# Designing a minibinder against a bacterial isomerase-family protein

Target sequence: MKDRKNAVLAAIDDNWRQFRNSLDKLVSEDMSKPGVLGDQSVTDIVGHITSWEWELVTSLDRGAIEPVGNVDQFNEREKERKSETEPRKIVEDMDQVHRSLRDQLAKAPSAYFEPFDPFRELIDSSTVLHYQEHGSEIRIWAAKNSHSPSNP

Starting binder, 89 residues: SLKYKGLSKEEMVEVAEEVLEVLKDEDMEIEEKVEEIDELVSGLIENVKKPLLKKGLEQFRDQYSDYPEDDKKFYTRLMSKLLDEIKSQ

Computed backbone of the complex, before any changes:
Amino acid sequence: MKDRKNAVLAAIDDNWRQFRNSLDKLVSEDMSKPGVLGDQSVTDIVGHITSWEWELVTSLDRGAIEPVGNVDQFNEREKERKSETEPRKIVEDMDQVHRSLRDQLAKAPSAYFEPFDPFRELIDSSTVLHYQEHGSEIRIWAAKNSHSPSNP
Amino acid sequence: SLKYKGLSKEEMVEVAEEVLEVLKDEDMEIEEKVEEIDELVSGLIENVKKPLLKKGLEQFRDQYSDYPEDDKKFYTRLMSKLLDEIKSQ
Repeated sequence: MKDRKNAVLAAIDDNWRQFRNSLDKLVSEDMSKPGVLGDQSVTDIVGHITSWEWELVTSLDRGAIEPVGNVDQFNEREKERKSETEPRKIVEDMDQVHRSLRDQLAKAPSAYFEPFDPFRELIDSSTVLHYQEHGSEIRIWAAKNSHSPSNP
Repeated sequence: SLKYKGLSKEEMVEVAEEVLEVLKDEDMEIEEKVEEIDELVSGLIENVKKPLLKKGLEQFRDQYSDYPEDDKKFYTRLMSKLLDEIKSQ
């Protein structure tokens, strides 16, 4: 029998790589420009994904999905908390949190990966769905802003 | 409860759609939502035949009862997956 957990982890890894590629193609000056999603920048989107991956890490560690409270207020508090952090650090934090998440997912019970398990929904919504949606938003924005840095 | 015994597939779909409506209701108190959702989902549990679907419904009921103030999108997405499976029975 094929391992459903391994299939889900492979999909996460593949979509993560595609998302990171979308970021790696941007010049640093573009990371803070507003307008990628509403008034949000790429940096805001990265910070947003990171905050929710950390919530998934802590839920996996507890073995329970517990509320963040009001979701809009949580998102706004996290954006404000990160507002003075330089973009390079925001991306470095994202990579560090994702590595921690991947380690926790590898240890997690296989039951969490079954189609109707509440953990499966949290995993999907915090990873693959996030990477696909926001990767698409970044790529669309980048294409409209046809920014081509000077080459030597 | 007796009002949820012997539901047809179409009736189960209607009950699951009611769960989604209760989740979206902006005026209903959280405690009332918990009671209503517990009753509706328990009705589905008594009527679905697939063991994995029944387990999923039980997990939904338990998660919502414990954390009804959590992200509404999380619960609507999960119930939507369960509804799709009910439709496919």

The target is a bacterial mycothiol-dependent maleylpyruvate isomerase metal-binding domain-containing protein. The site centers on two target stretches, Ile65 to Val71 and Ala111 to Leu129, where loops and helices mix nonpolar and acidic side chains. Every structure and outcome here is computed rather than measured, reflecting a model's estimate of how well the proteins fit.

Each trial makes one substitution in the running best, initially the starting binder, and is compared with it.

## 1. R77K

What happens when lysine replaces Arg77 in the binder's helix 4?

Prediction: R77K is computed to be unfavorable and is dropped. Lysine keeps the positive charge but lacks arginine's flat guanidinium group. Neither the starting binder nor this variant can be placed reliably on the target, so contacts offer no explanation.

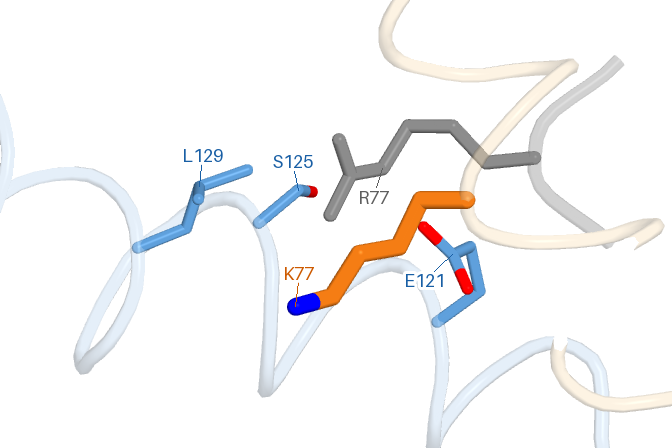
R77K near target Glu121, Ser125 and Leu129, with the old side chain gray, the new one orange and target residues blue. Only one of the repeated predictions is pictured each time, with dashes for its possible hydrogen bonds; the discussion ignores those that don't recur across predictions.

## 2. G56Y

How does tyrosine fare in place of Gly56 in the binder's helix 3?

Prediction: Predicted affinity falls with G56Y, so glycine stays. A large ring may be hard to accommodate where there was no side chain, but both poses are too uncertain to confirm crowding.

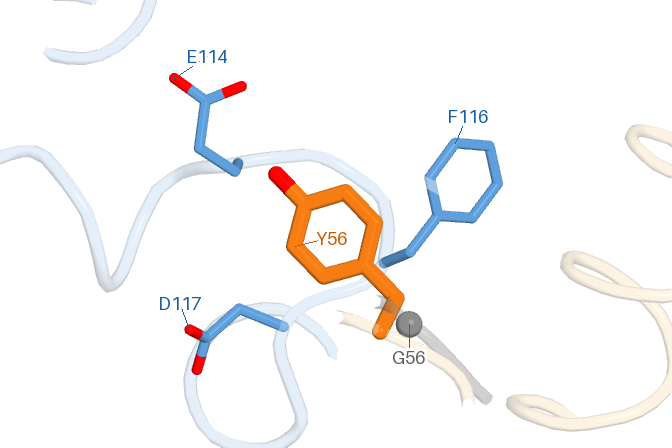
G56Y with target Glu114, Phe116 and Asp117.

## 3. L52R

What does arginine do at the binder's Leu52, also in helix 3?

Prediction: L52R leaves predicted affinity about the same and is not kept. Leucine's contacts are unresolved, whereas arginine forms a salt bridge with target Glu114 and lies near the positive target Arg4. Attraction and repulsion may roughly cancel.

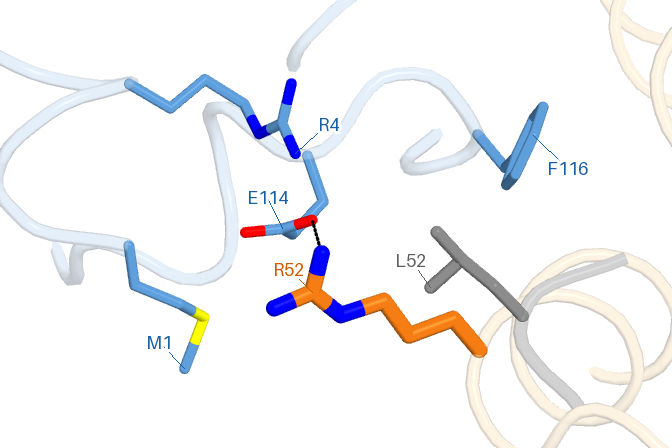
L52R with target Met1, Arg4, Glu114 and Phe116.

## 4. Y67L

What if the binder's loop residue Tyr67 becomes leucine?

Prediction: Y67L is predicted to destabilize the complex and is set aside. It removes both an aromatic ring and a hydroxyl, but without a dependable pose for either design, no particular contact accounts for the loss.

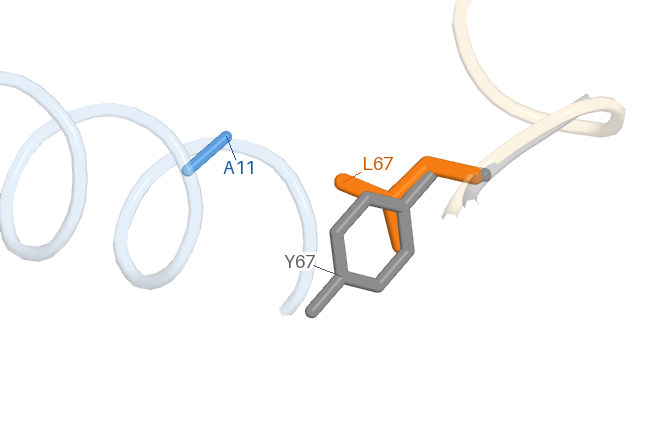
Y67L with target Ala11, the old binder laid onto the new pose.

## 5. F74Q

How does glutamine compare with Phe74 in the binder's helix 4?

Prediction: The F74Q variant is predicted to bind more weakly, so phenylalanine remains. A flexible polar amide replaces a hydrophobic ring, though what either touches is uncertain at this stage.

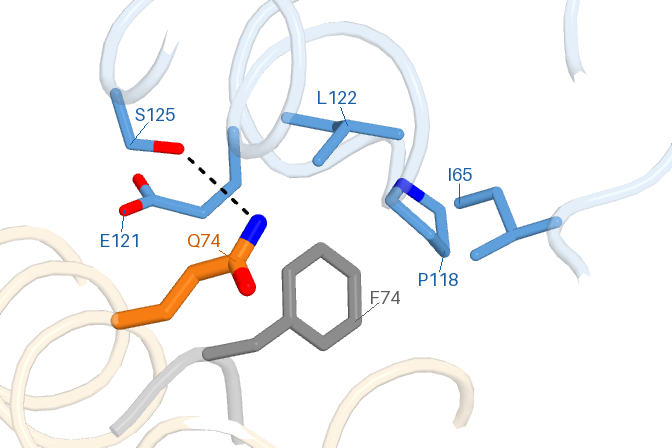
F74Q with target Ile65, Pro118, Glu121 and Leu122.

## 6. F74M

And if the binder's Phe74 becomes methionine?

Prediction: F74M is also computed to be unfavorable and is dropped. Again, neither pose is reliable. Since methionine is nonpolar, the result suggests that hydrophobicity alone cannot stand in for the ring.

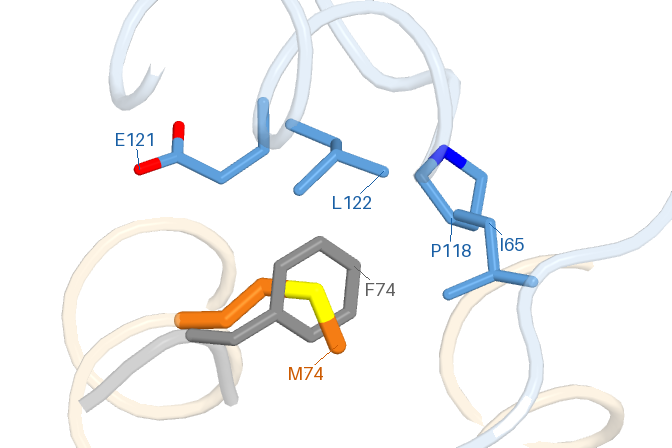
F74M with target Ile65, Pro118, Glu121 and Leu122.

## 7. Y67K

What follows from putting lysine at the binder's loop residue Tyr67?

Prediction: Y67K is computed to be roughly neutral, and the running best is unchanged. Lysine rests against target Glu66 and Pro67 and forms a salt bridge with the glutamate. Tyrosine's contacts are unresolved for comparison, but a plausible charge pair evidently does not guarantee a gain.

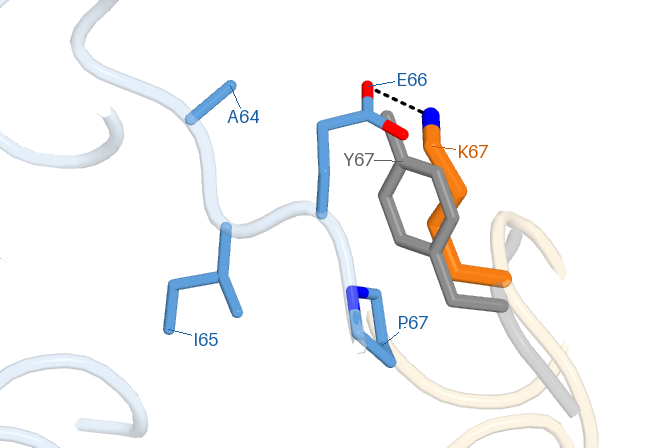
Y67K with target Ala64, Ile65, Glu66 and Pro67.

## 8. Y67T

What about threonine at that same binder position?

Prediction: Predicted affinity holds about level with Y67T, and tyrosine stays. Neither design has a trustworthy placement. Tyrosine, lysine and threonine all carry a polar group that leucine lacks, which tentatively suggests that this loop position prefers some polarity.

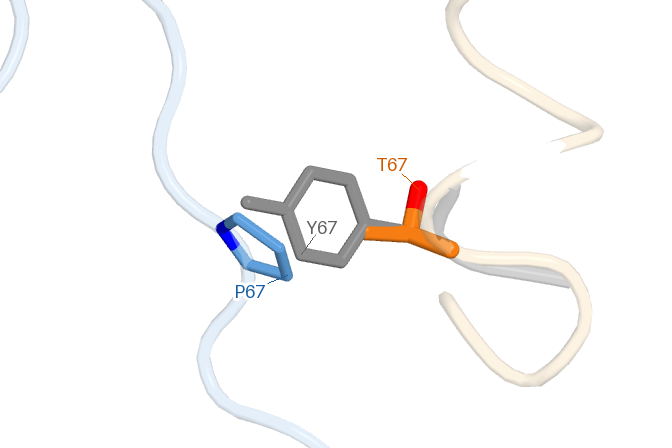
Y67T with target Pro67, the old binder laid onto the new pose.

## 9. D70W

What happens when tryptophan replaces the binder's loop residue Asp70?

Prediction: D70W is predicted to stabilize the complex greatly and becomes the running best. The aspartate design has no settled pose, whereas tryptophan lies against target Ile65, Pro67 and Leu122. Its broad indole ring probably anchors the binder by covering nonpolar surface from both stretches of the site. Removing a negative charge near an acidic target may also help.

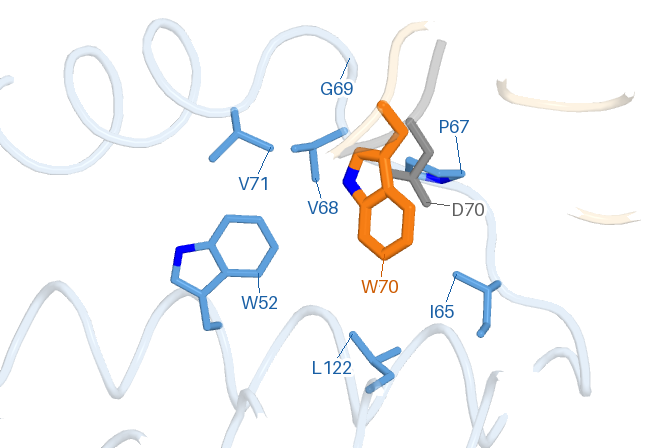
D70W with target residues including Trp52, Ile65, Pro67, Val71 and Leu122.

## 10. Q59Y

How does tyrosine fare in place of Gln59 in the binder's helix 3?

Prediction: Predicted affinity falls sharply, and Q59Y is discarded. Glutamine hydrogen-bonds to target Asp117 and sits against target Pro118; with tyrosine, the binder can no longer be placed reliably. The slim amide likely offers a hydrogen-bond geometry that the bulky ring cannot reproduce.

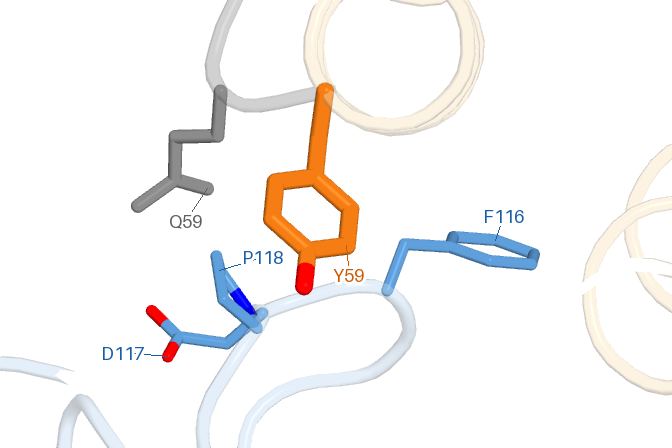
Q59Y with target Phe116, Asp117 and Pro118.

## 11. L52Y

What does tyrosine do at Leu52 in the binder's helix 3?

Prediction: The L52Y variant is predicted to bind more weakly, so leucine stays. Leucine only grazes target Glu114 and Phe116, while tyrosine makes fuller contact with that phenylalanine. The contacts do not explain the decline, a reminder that closer packing need not be better.

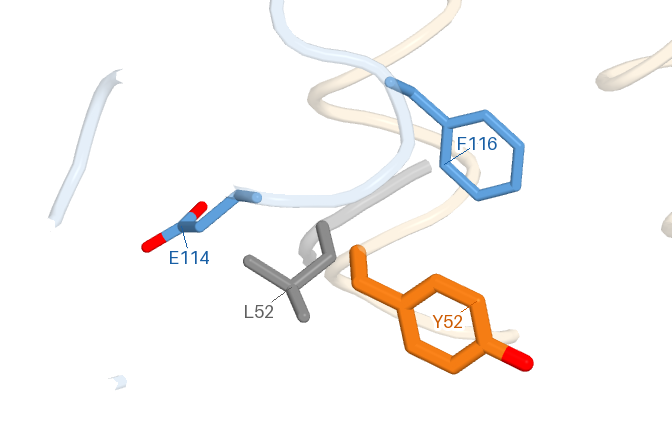
L52Y with target Glu114 and Phe116.

## 12. Q63T

What if Gln63 in the binder's helix 3 becomes threonine?

Prediction: Q63T is computed to be unfavorable and is not carried forward. Glutamine leans on target Ile65, whereas threonine merely brushes target Pro118. The shorter side chain probably cannot reach the same surface, and its branching near the backbone is generally less suited to a helix.

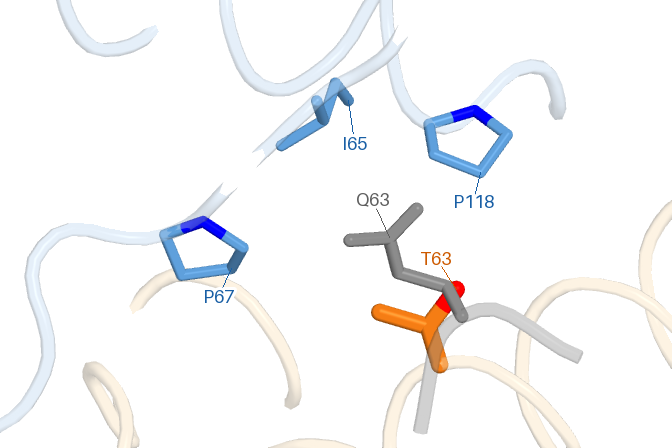
Q63T with target Ile65, Pro67 and Pro118.

## 13. K81I

How does isoleucine compare with Lys81 in the binder's helix 4?

Prediction: K81I is predicted to destabilize the complex severely, so lysine remains. Lysine lies along target Phe116 and forms salt bridges with target Glu121 and Asp124, while the variant has no dependable pose. This spot seems to need both a hydrocarbon stem and a positive tip, and isoleucine supplies only hydrocarbon.

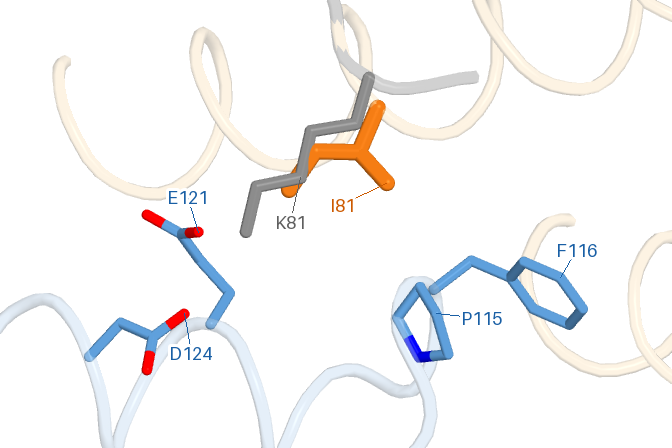
K81I with target Pro115, Phe116, Glu121 and Asp124.

## 14. L82M

What follows from exchanging Leu82 for methionine in the binder's helix 4?

Prediction: Predicted affinity rises steeply, and L82M joins D70W in the running best. Both side chains contact target Phe116, but elsewhere binder Lys55 gains a salt bridge with target Glu114. Flexible, unbranched methionine may fit the ring better and let the neighboring helix settle, so some of the benefit could be indirect.

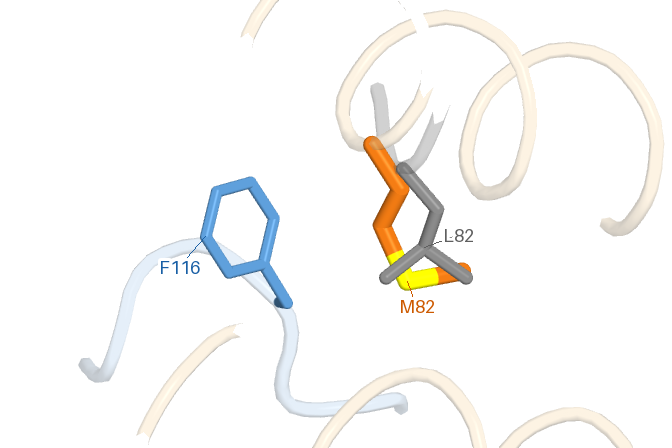
L82M with target Phe116.

## 15. F74L

What happens when leucine takes the place of Phe74 in the binder's helix 4?

Prediction: The F74L variant is predicted to bind far more weakly and is dropped. Phenylalanine touches target Pro118, Glu121 and Leu122; leucine loses the proline contact. Binder Lys81 gains packing against target Glu121, but the salt bridge from binder Lys55 to target Glu114 disappears. With glutamine and methionine also unfavorable in the starting binder, the ring's size and flat shape appear to matter.

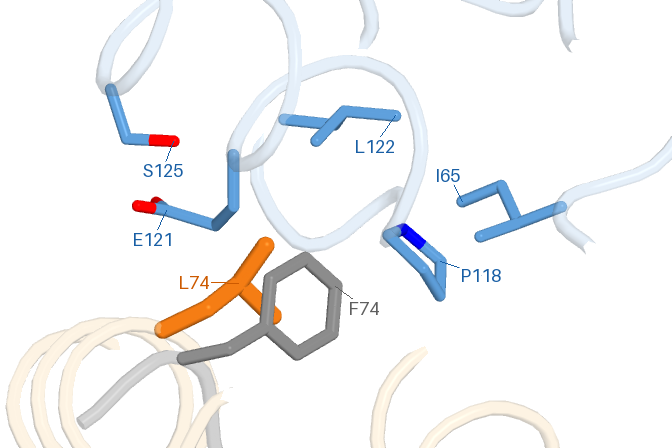
F74L with target Ile65, Pro118, Glu121 and Leu122.

## 16. K55L

What does leucine do at Lys55 in the binder's helix 3?

Prediction: K55L is computed to be strongly unfavorable, and lysine stays. Lysine pairs with target Glu114, which uncharged leucine cannot do, and the variant's placement becomes uncertain. That salt bridge plausibly helps hold helix 3 in position.

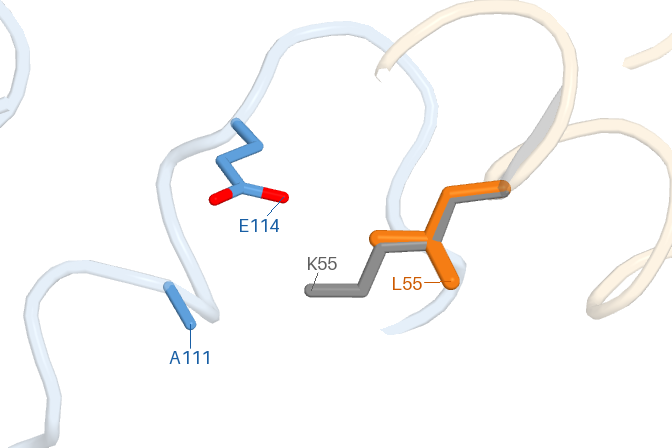
K55L with target Ala111 and Glu114, the variant laid onto the earlier design's pose.

## 17. D71N

What if the binder's loop residue Asp71 becomes asparagine?

Prediction: The D71N variant is predicted to bind much more tightly and becomes the running best. Both side chains rest on target Val71, so the contact changes lie elsewhere. Binder Trp70 gains contact with target Asn70 and a backbone-to-backbone hydrogen bond with target Val71, and binder Gln63 regains contact with target Ile65. Removing the charge while keeping the shape may let the loop sit closer to this acidic target.

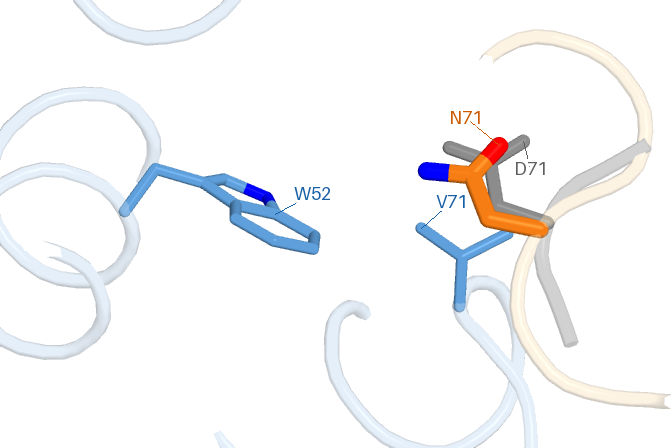
D71N with target Trp52 and Val71.

## Which design is best overall?

The best design carries D70W, D71N and L82M. It is predicted to bind far more tightly than the starting binder, and its interface is modelled with confidence.

Final sequence: SLKYKGLSKEEMVEVAEEVLEVLKDEDMEIEEKVEEIDELVSGLIENVKKPLLKKGLEQFRDQYSDYPEWNKKFYTRLMSKMLDEIKSQ

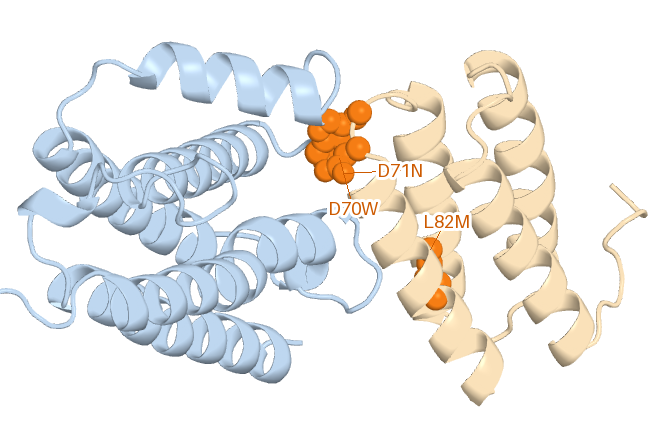
The whole final complex, with the target pale blue, the binder pale orange and side chains that differ from the start as orange spheres.

## What does this target want from a binder?

The predictions favor aromatic rings on the target's nonpolar surface: binder Trp70 over target Ile65, Pro67 and Leu122, and binder Phe74 against target Pro118, Glu121 and Leu122. Target Phe116 is another packing center, met by binder Leu53, Leu78, Lys81, Met82 and Glu85, with methionine preferred to leucine at position 82.

They also favor positive charges opposite the target's acids. Binder Lys55 pairs with target Glu114, binder Arg77 with target Glu121, and binder Lys81 with target Glu121 and Asp124. Long amides suit helix 3, where binder Gln59 hydrogen-bonds to target Asp117 and binder Gln63 to the backbone of target Ile65. In the binder's loop, neutral asparagine is preferred at 71, while 67 tolerates lysine or threonine, at least in the starting binder.

On the binder, the predictions argue against aspartate at 70 or 71, tyrosine at 52, 56 or 59, threonine at 63, leucine at 67 and lysine at 77. They weigh heavily against trading the Phe74 ring for leucine, or the salt-bridging lysines at 55 and 81 for branched nonpolar side chains.